User: Methionine recurs all over this site on a polyketide cyclase/dehydrase from Micromonosporaceae.

The target is: MPKVSVSTVTKASPEQIWQVLADPARTPEWNAMHQGFTGDVPATLTEGAQYKQKVKLMGMPADMAWKVVTADGTTLEQAGDGPMGVKAKNRFELTPAEGGTQITYDMEFLGPALNGPMAAMLEKQAGPAAKQALDKLTGLVE

The starting minibinder, of 78 residues, is: SLFDEPATAEDVEDELEDAAMEVFREYLELATTPAATRRLAERLARRVEREYRDDERERRFMLAAVEFGKLEFLYDFQ

The predicted pose of the binder on its target:
């Protein structure tokens, strides 16, 4: 099961970070994996919201259907369904840290075709993409 | 299987990653119908068998990439 976890610390407050994370209109500014929304998207990501997003990993587009599982101001967790029976989970967690706020960004993928070599390749691609997303996010809030 | 312990991300060489990305780009360009996708997959598999005949590990990796691309694009036609 491919799994990615990255983190960074920013001087920004959790509230400043949350305003960007929970705003789908801001996603293109920081997450390069994002390619676009398909259909209606909520104005703010709240628990139980559902929306569709095209993402790009391994150079290939994937249509994801997301449900917001948690959105409480410090944890944003979404569970998604993609092509080929893929299940995905992403999670941001904002926790206190010396110097400000730690942002942890986790991604997990499960699917019948994601074994062995392709799982390793997905992790190799997703790790740097997730770190870049966090770096851009901190640039927006600092 | 899903329960196999895969190699870590560090075990994928940049050159193999680049080659797999080229396979995926061919699917993006040429996999326009299910029949075209299957023909492309067969052609790519034959190319991999020739180009990687002397390195079983690389050949297995590249055949997995060809199969992944085939399944991805066939799924999109359902």

How do they meet?

Reply: Every structure and outcome here is computed by a model that predicts structures, and none comes from a binding measurement. The target presents M118 and M121 on a helix, M60 on a strand, and M58 and M84 in loops. The binder covers them with helices 1 and 3, while its N-terminal loop reaches the target's K124. Each mutant is compared with the template, meaning the best design so far.

User: What does S1D+M21Y do?

Reply: It ranks far lower. The binder's loop residue S1 has no lasting contact, whereas M21, in helix 1, lies against target M58 and M121. The mutant cannot be placed reliably. A rigid tyrosine may fit worse than flexible methionine, though the edits are not separated.

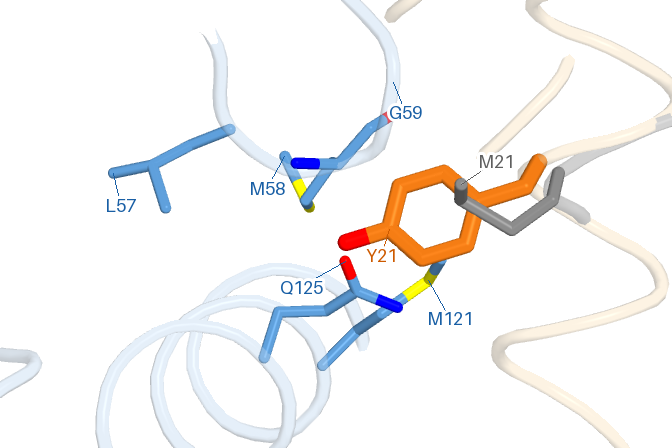
M21Y is overlaid on the template's pose near target M58, M121 and Q125, with the old side chain gray, the new one orange and target residues blue. These views use one predicted model apiece and draw its polar contacts as dashes; a bond that most other predictions lack is treated as absent in the text.

User: And A20D?

Reply: Predicted affinity is much lower. In the template, A20 of helix 1 rests on target M121; with aspartate, no dependable complex emerges. Burying a charge against methionine is probably costly.

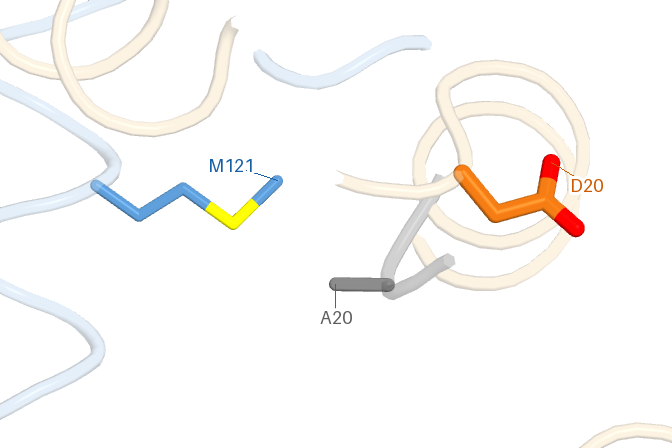
A20D is superimposed on the template's pose beside target M121.

User: What about A20T?

Reply: This also ranks far lower, and its binding mode is uncertain. Threonine is uncharged, so charge cannot explain both results. Both replacements are larger and more polar than alanine, suggesting a tight, nonpolar fit against target M121.

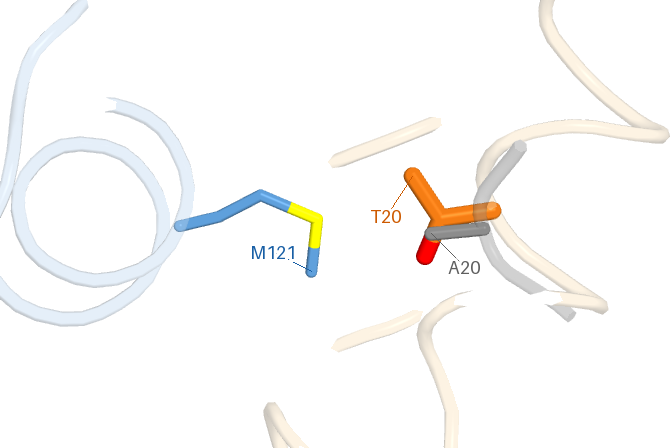
A20T is shown next to target M121.

User: How does F68W fare?

Reply: It ranks much lower. From helix 3, the binder's F68 touches target M58, M60, M84, A113, L114 and M118. Tryptophan yields no convincing placement, perhaps because its larger ring does not match that hollow.

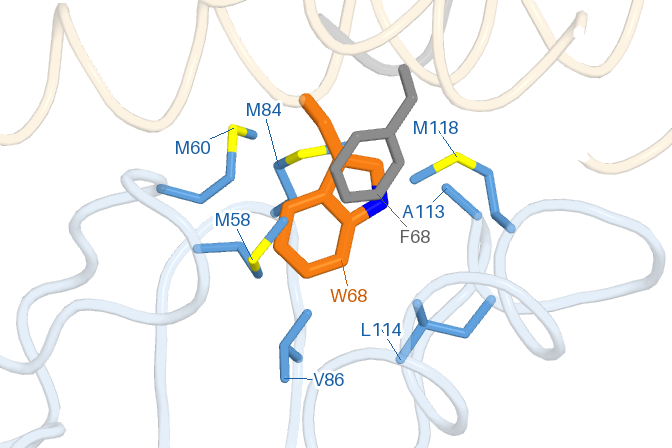
F68W appears among target M58, M60, M84, A113, L114 and M118.

User: What happens with E72I?

Reply: Predicted affinity is about the same, so the template stays. At this helix 3 position, isoleucine meets target M60 and M84 just as glutamate does, so the charge seems dispensable. Elsewhere, binder A9 loses target E123 and K124, and binder V12 loses target A120.

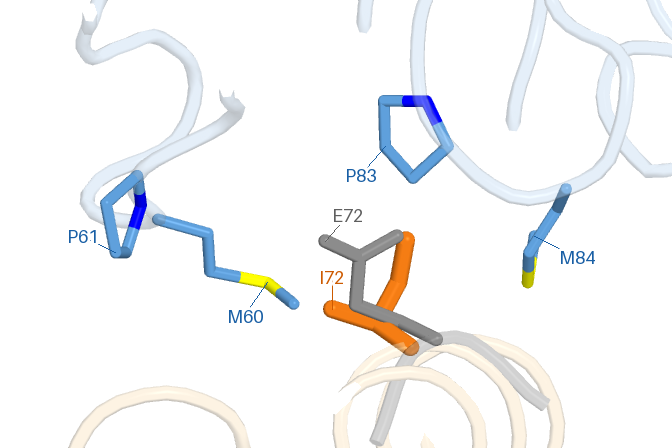
E72I is drawn with target M60, P61, P83 and M84.

User: And A65G?

Reply: The mutant ranks far lower. The methyl group of binder A65, in helix 3, sits against target M118, and without it the model finds no trustworthy arrangement. Glycine may both leave a gap and loosen the helix.

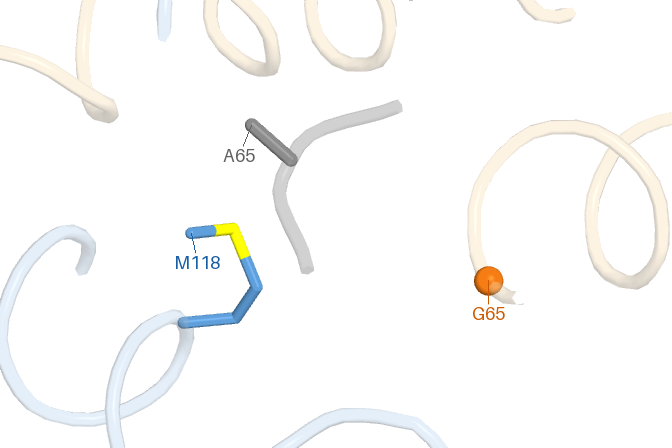
A65G is laid over the template's pose beside target M118.

User: What does F68D give?

Reply: Much lower predicted affinity, with no well-defined complex. Aspartate replaces the binder's ring with a short, charged group where the target offers methionines and L114. Together with F68W, this suggests that both shape and nonpolar character matter here.

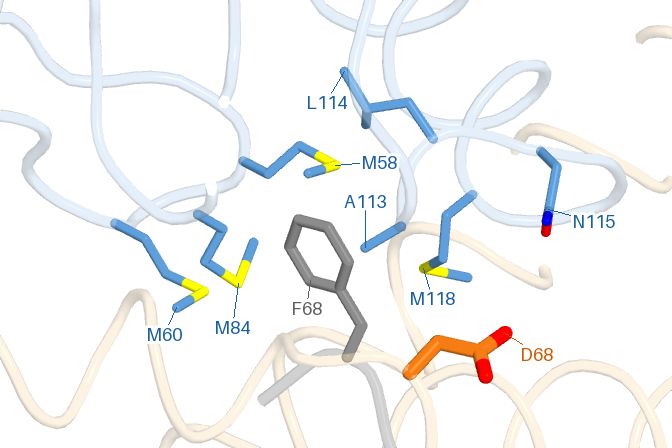
F68D is overlaid on the template's pose amid target M58, M60, M84, L114 and M118.

User: How about E17H+F61E?

Reply: The pair ranks far lower. In the template, E17 of helix 1 forms a salt bridge with target K124 and a hydrogen bond to Q125, while F61 of helix 3 covers target P117, M118 and M121. The mutant's position is unresolved. Losing the charge pair, putting an acid on a nonpolar patch, or both could be responsible.

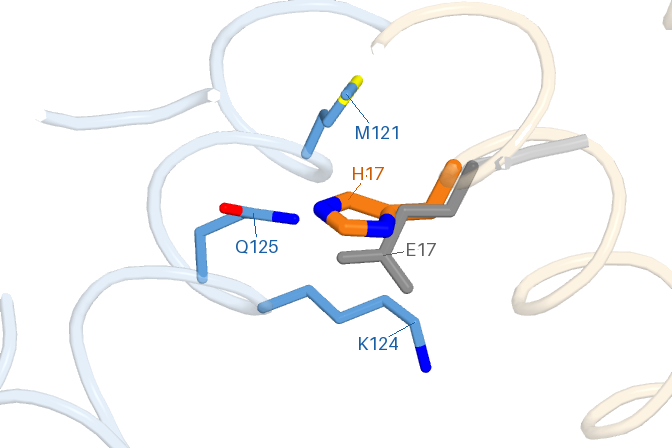
E17H is superimposed on the template's pose near target M121, K124 and Q125.

User: And L2I+F24H?

Reply: Predicted affinity is far lower. The binder's loop residue L2 makes no consistent contact, but its F24, in helix 1, spans target M58, M60 and M121. The mutant has no reliable docking. A more polar ring among those methionines is a plausible cause, although neither edit is tested alone.

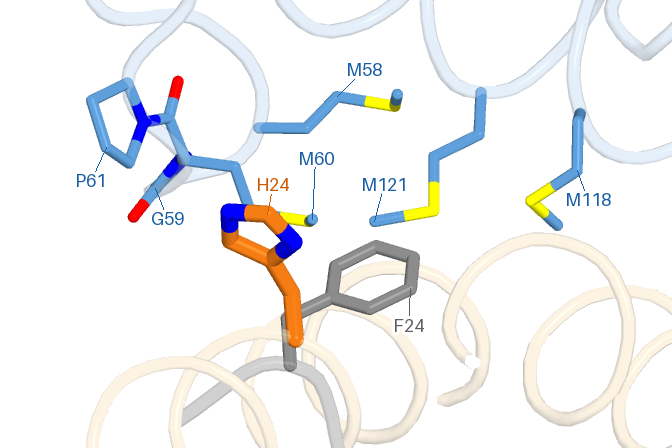
F24H is laid onto the template's pose by target M58, M60 and M121.

User: What comes of A64L?

Reply: It ranks much lower. Binder A64, in helix 3, lies against target P117, and with leucine the model cannot settle on a complex. The helices probably approach too closely for a larger side chain.

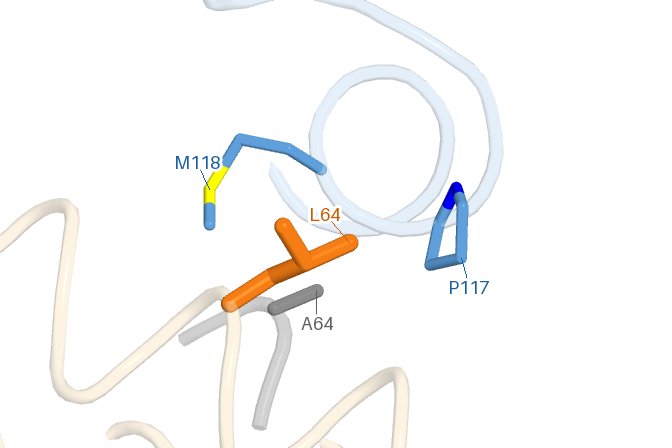
A64L is shown with target P117 and M118.

User: What about E72V?

Reply: The ranking is essentially unchanged, and the template is kept. Valine still touches target M60 but no longer reaches M84. Binder F68 also loses target M84, and binder L28 loses target P61. Position 72 again appears tolerant of a branched, nonpolar residue.

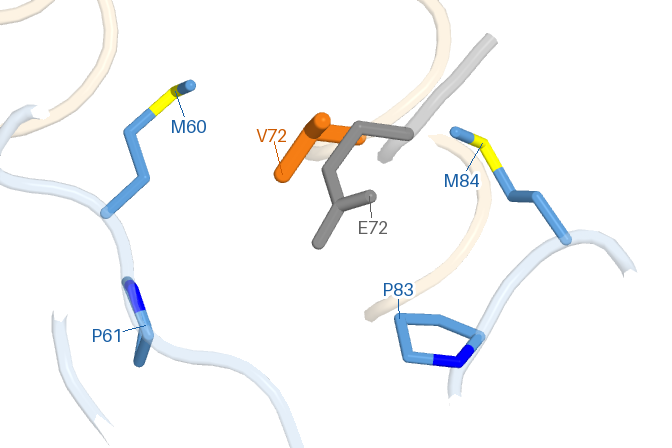
E72V appears beside target M60, P61, P83 and M84.

User: How does A7F do?

Reply: Predicted affinity is far higher, and this mutant becomes the template. In the binder's loop, alanine only grazes target A120, whereas phenylalanine lies on target G116 and P117. Glycine leaves the helix backbone exposed and proline offers a nonpolar ring, which probably makes a good seat for an aromatic group. The gain comes despite binder L28 losing target P61.

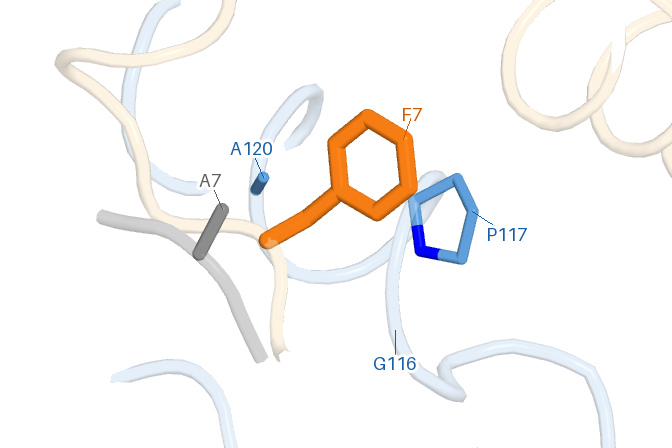
A7F is drawn with target G116, P117 and A120.

User: And T8F+V12D?

Reply: That ranks far lower, with no credible placement. In the template's loop, T8 merely brushes target A120, while V12 nestles against target A120, M121 and K124 and makes a backbone hydrogen bond to that lysine. Aspartate may disrupt this nonpolar anchor, but T8F could contribute too.

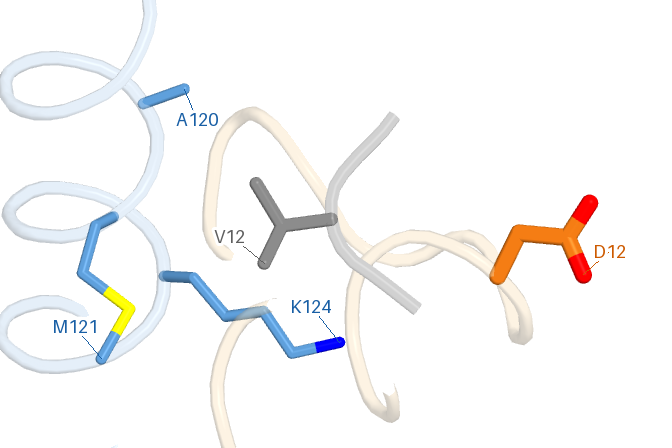
V12D is overlaid on the template's pose near target A120, M121 and K124.

User: What does A65W+F73D do?

Reply: Predicted affinity is much lower. In helix 3, tryptophan keeps alanine's contact with target M118 and adds M121, while position 73 trades target M60 for M84. Binder L74 now meets target M60 and M84. However, binder F61 and A64 lose target M118, and the salt bridge from binder E17 to target K124 disappears. The helix may be displaced, through either edit or both.

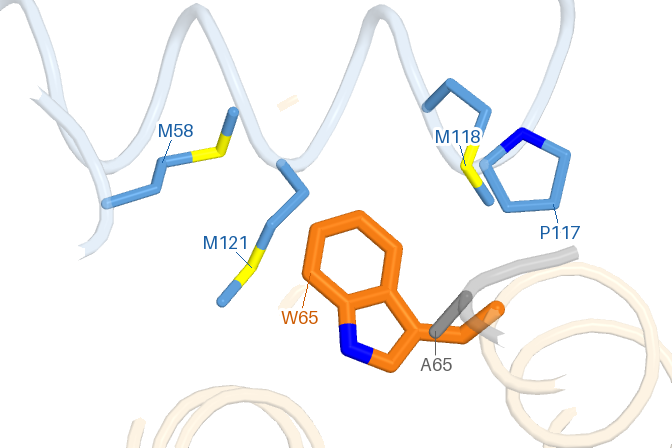
A65W is shown among target M58, P117, M118 and M121.

User: How about E72V+F73M?

Reply: This ranks higher, and both edits join A7F in the template. Valine retains glutamate's contacts with target M60 and M84, while methionine only skims the M60 that phenylalanine rested on. Binder L28 gains target M60, and binder F7 loses target G116. The pair may let the binder settle better around that strand. E72V alone is neutral on the earlier template, but F73M is never isolated, so the credit stays with the pair.

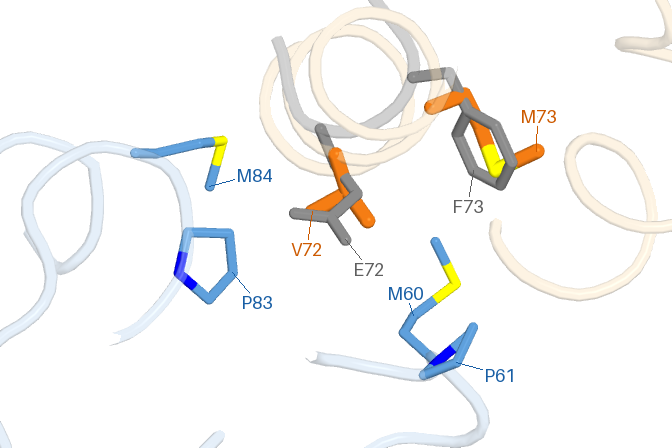
E72V+F73M appears with target M60, P61, P83 and M84.

User: And E17F?

Reply: It ranks far lower. Phenylalanine still touches target M121 and K124, but only leans on Q125, to which glutamate makes a hydrogen bond. Binder F24 gains target M121, which does not compensate. This edge of the site seems to prefer glutamate's polar, negatively charged tip, consistent with the mutant containing E17H.

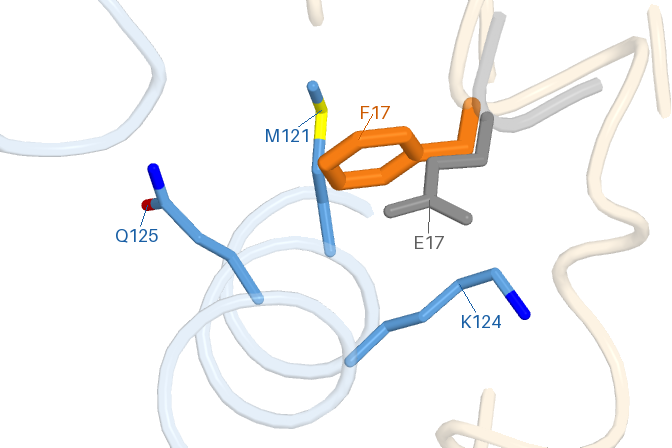
E17F is drawn beside target M121, K124 and Q125.

User: What happens with E13S?

Reply: Predicted affinity is higher, and the edit enters the template. Glutamate at this loop position has no persistent target contact, and serine makes only a glancing one with target K124. Binder F7 regains target G116. The loop may sit better, but the contacts do not clearly explain the gain.

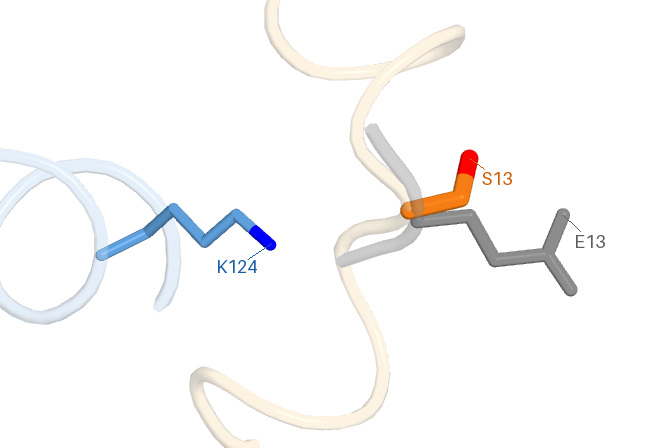
E13S is shown near target K124.

User: Which design ranks highest overall?

Reply: The one carrying A7F+E13S+E72V+F73M. It ranks far higher than the start, and its interface is predicted with confidence.

Its sequence is: SLFDEPFTAEDVSDELEDAAMEVFREYLELATTPAATRRLAERLARRVEREYRDDERERRFMLAAVEFGKLVMLYDFQ

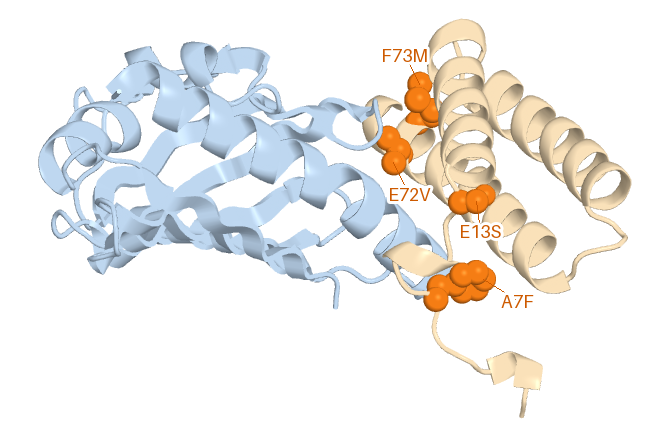
The whole final complex has the target in pale blue, the binder in pale orange and the side chains of A7F+E13S+E72V+F73M as orange spheres.

User: What does this target want from a binder?

Reply: The predictions favor a closely fitted, nonpolar cover for its methionines. On the binder, that means phenylalanine at 68 and alanine at 20, 64 and 65. Binder M21, F24 and F61 complete that surface and V12 anchors the loop, although the evidence for these comes from paired edits.

At the edges, the predictions favor an aromatic ring at binder position 7 over target G116 and P117, and glutamate at 17 near target K124 and Q125. They also prefer serine at binder position 13, and valine at 72 together with methionine at 73.

The changes to avoid are new charges in the nonpolar core, larger residues at 20 or 64, glycine at 65, tryptophan at 68 and a ring in place of the glutamate at 17.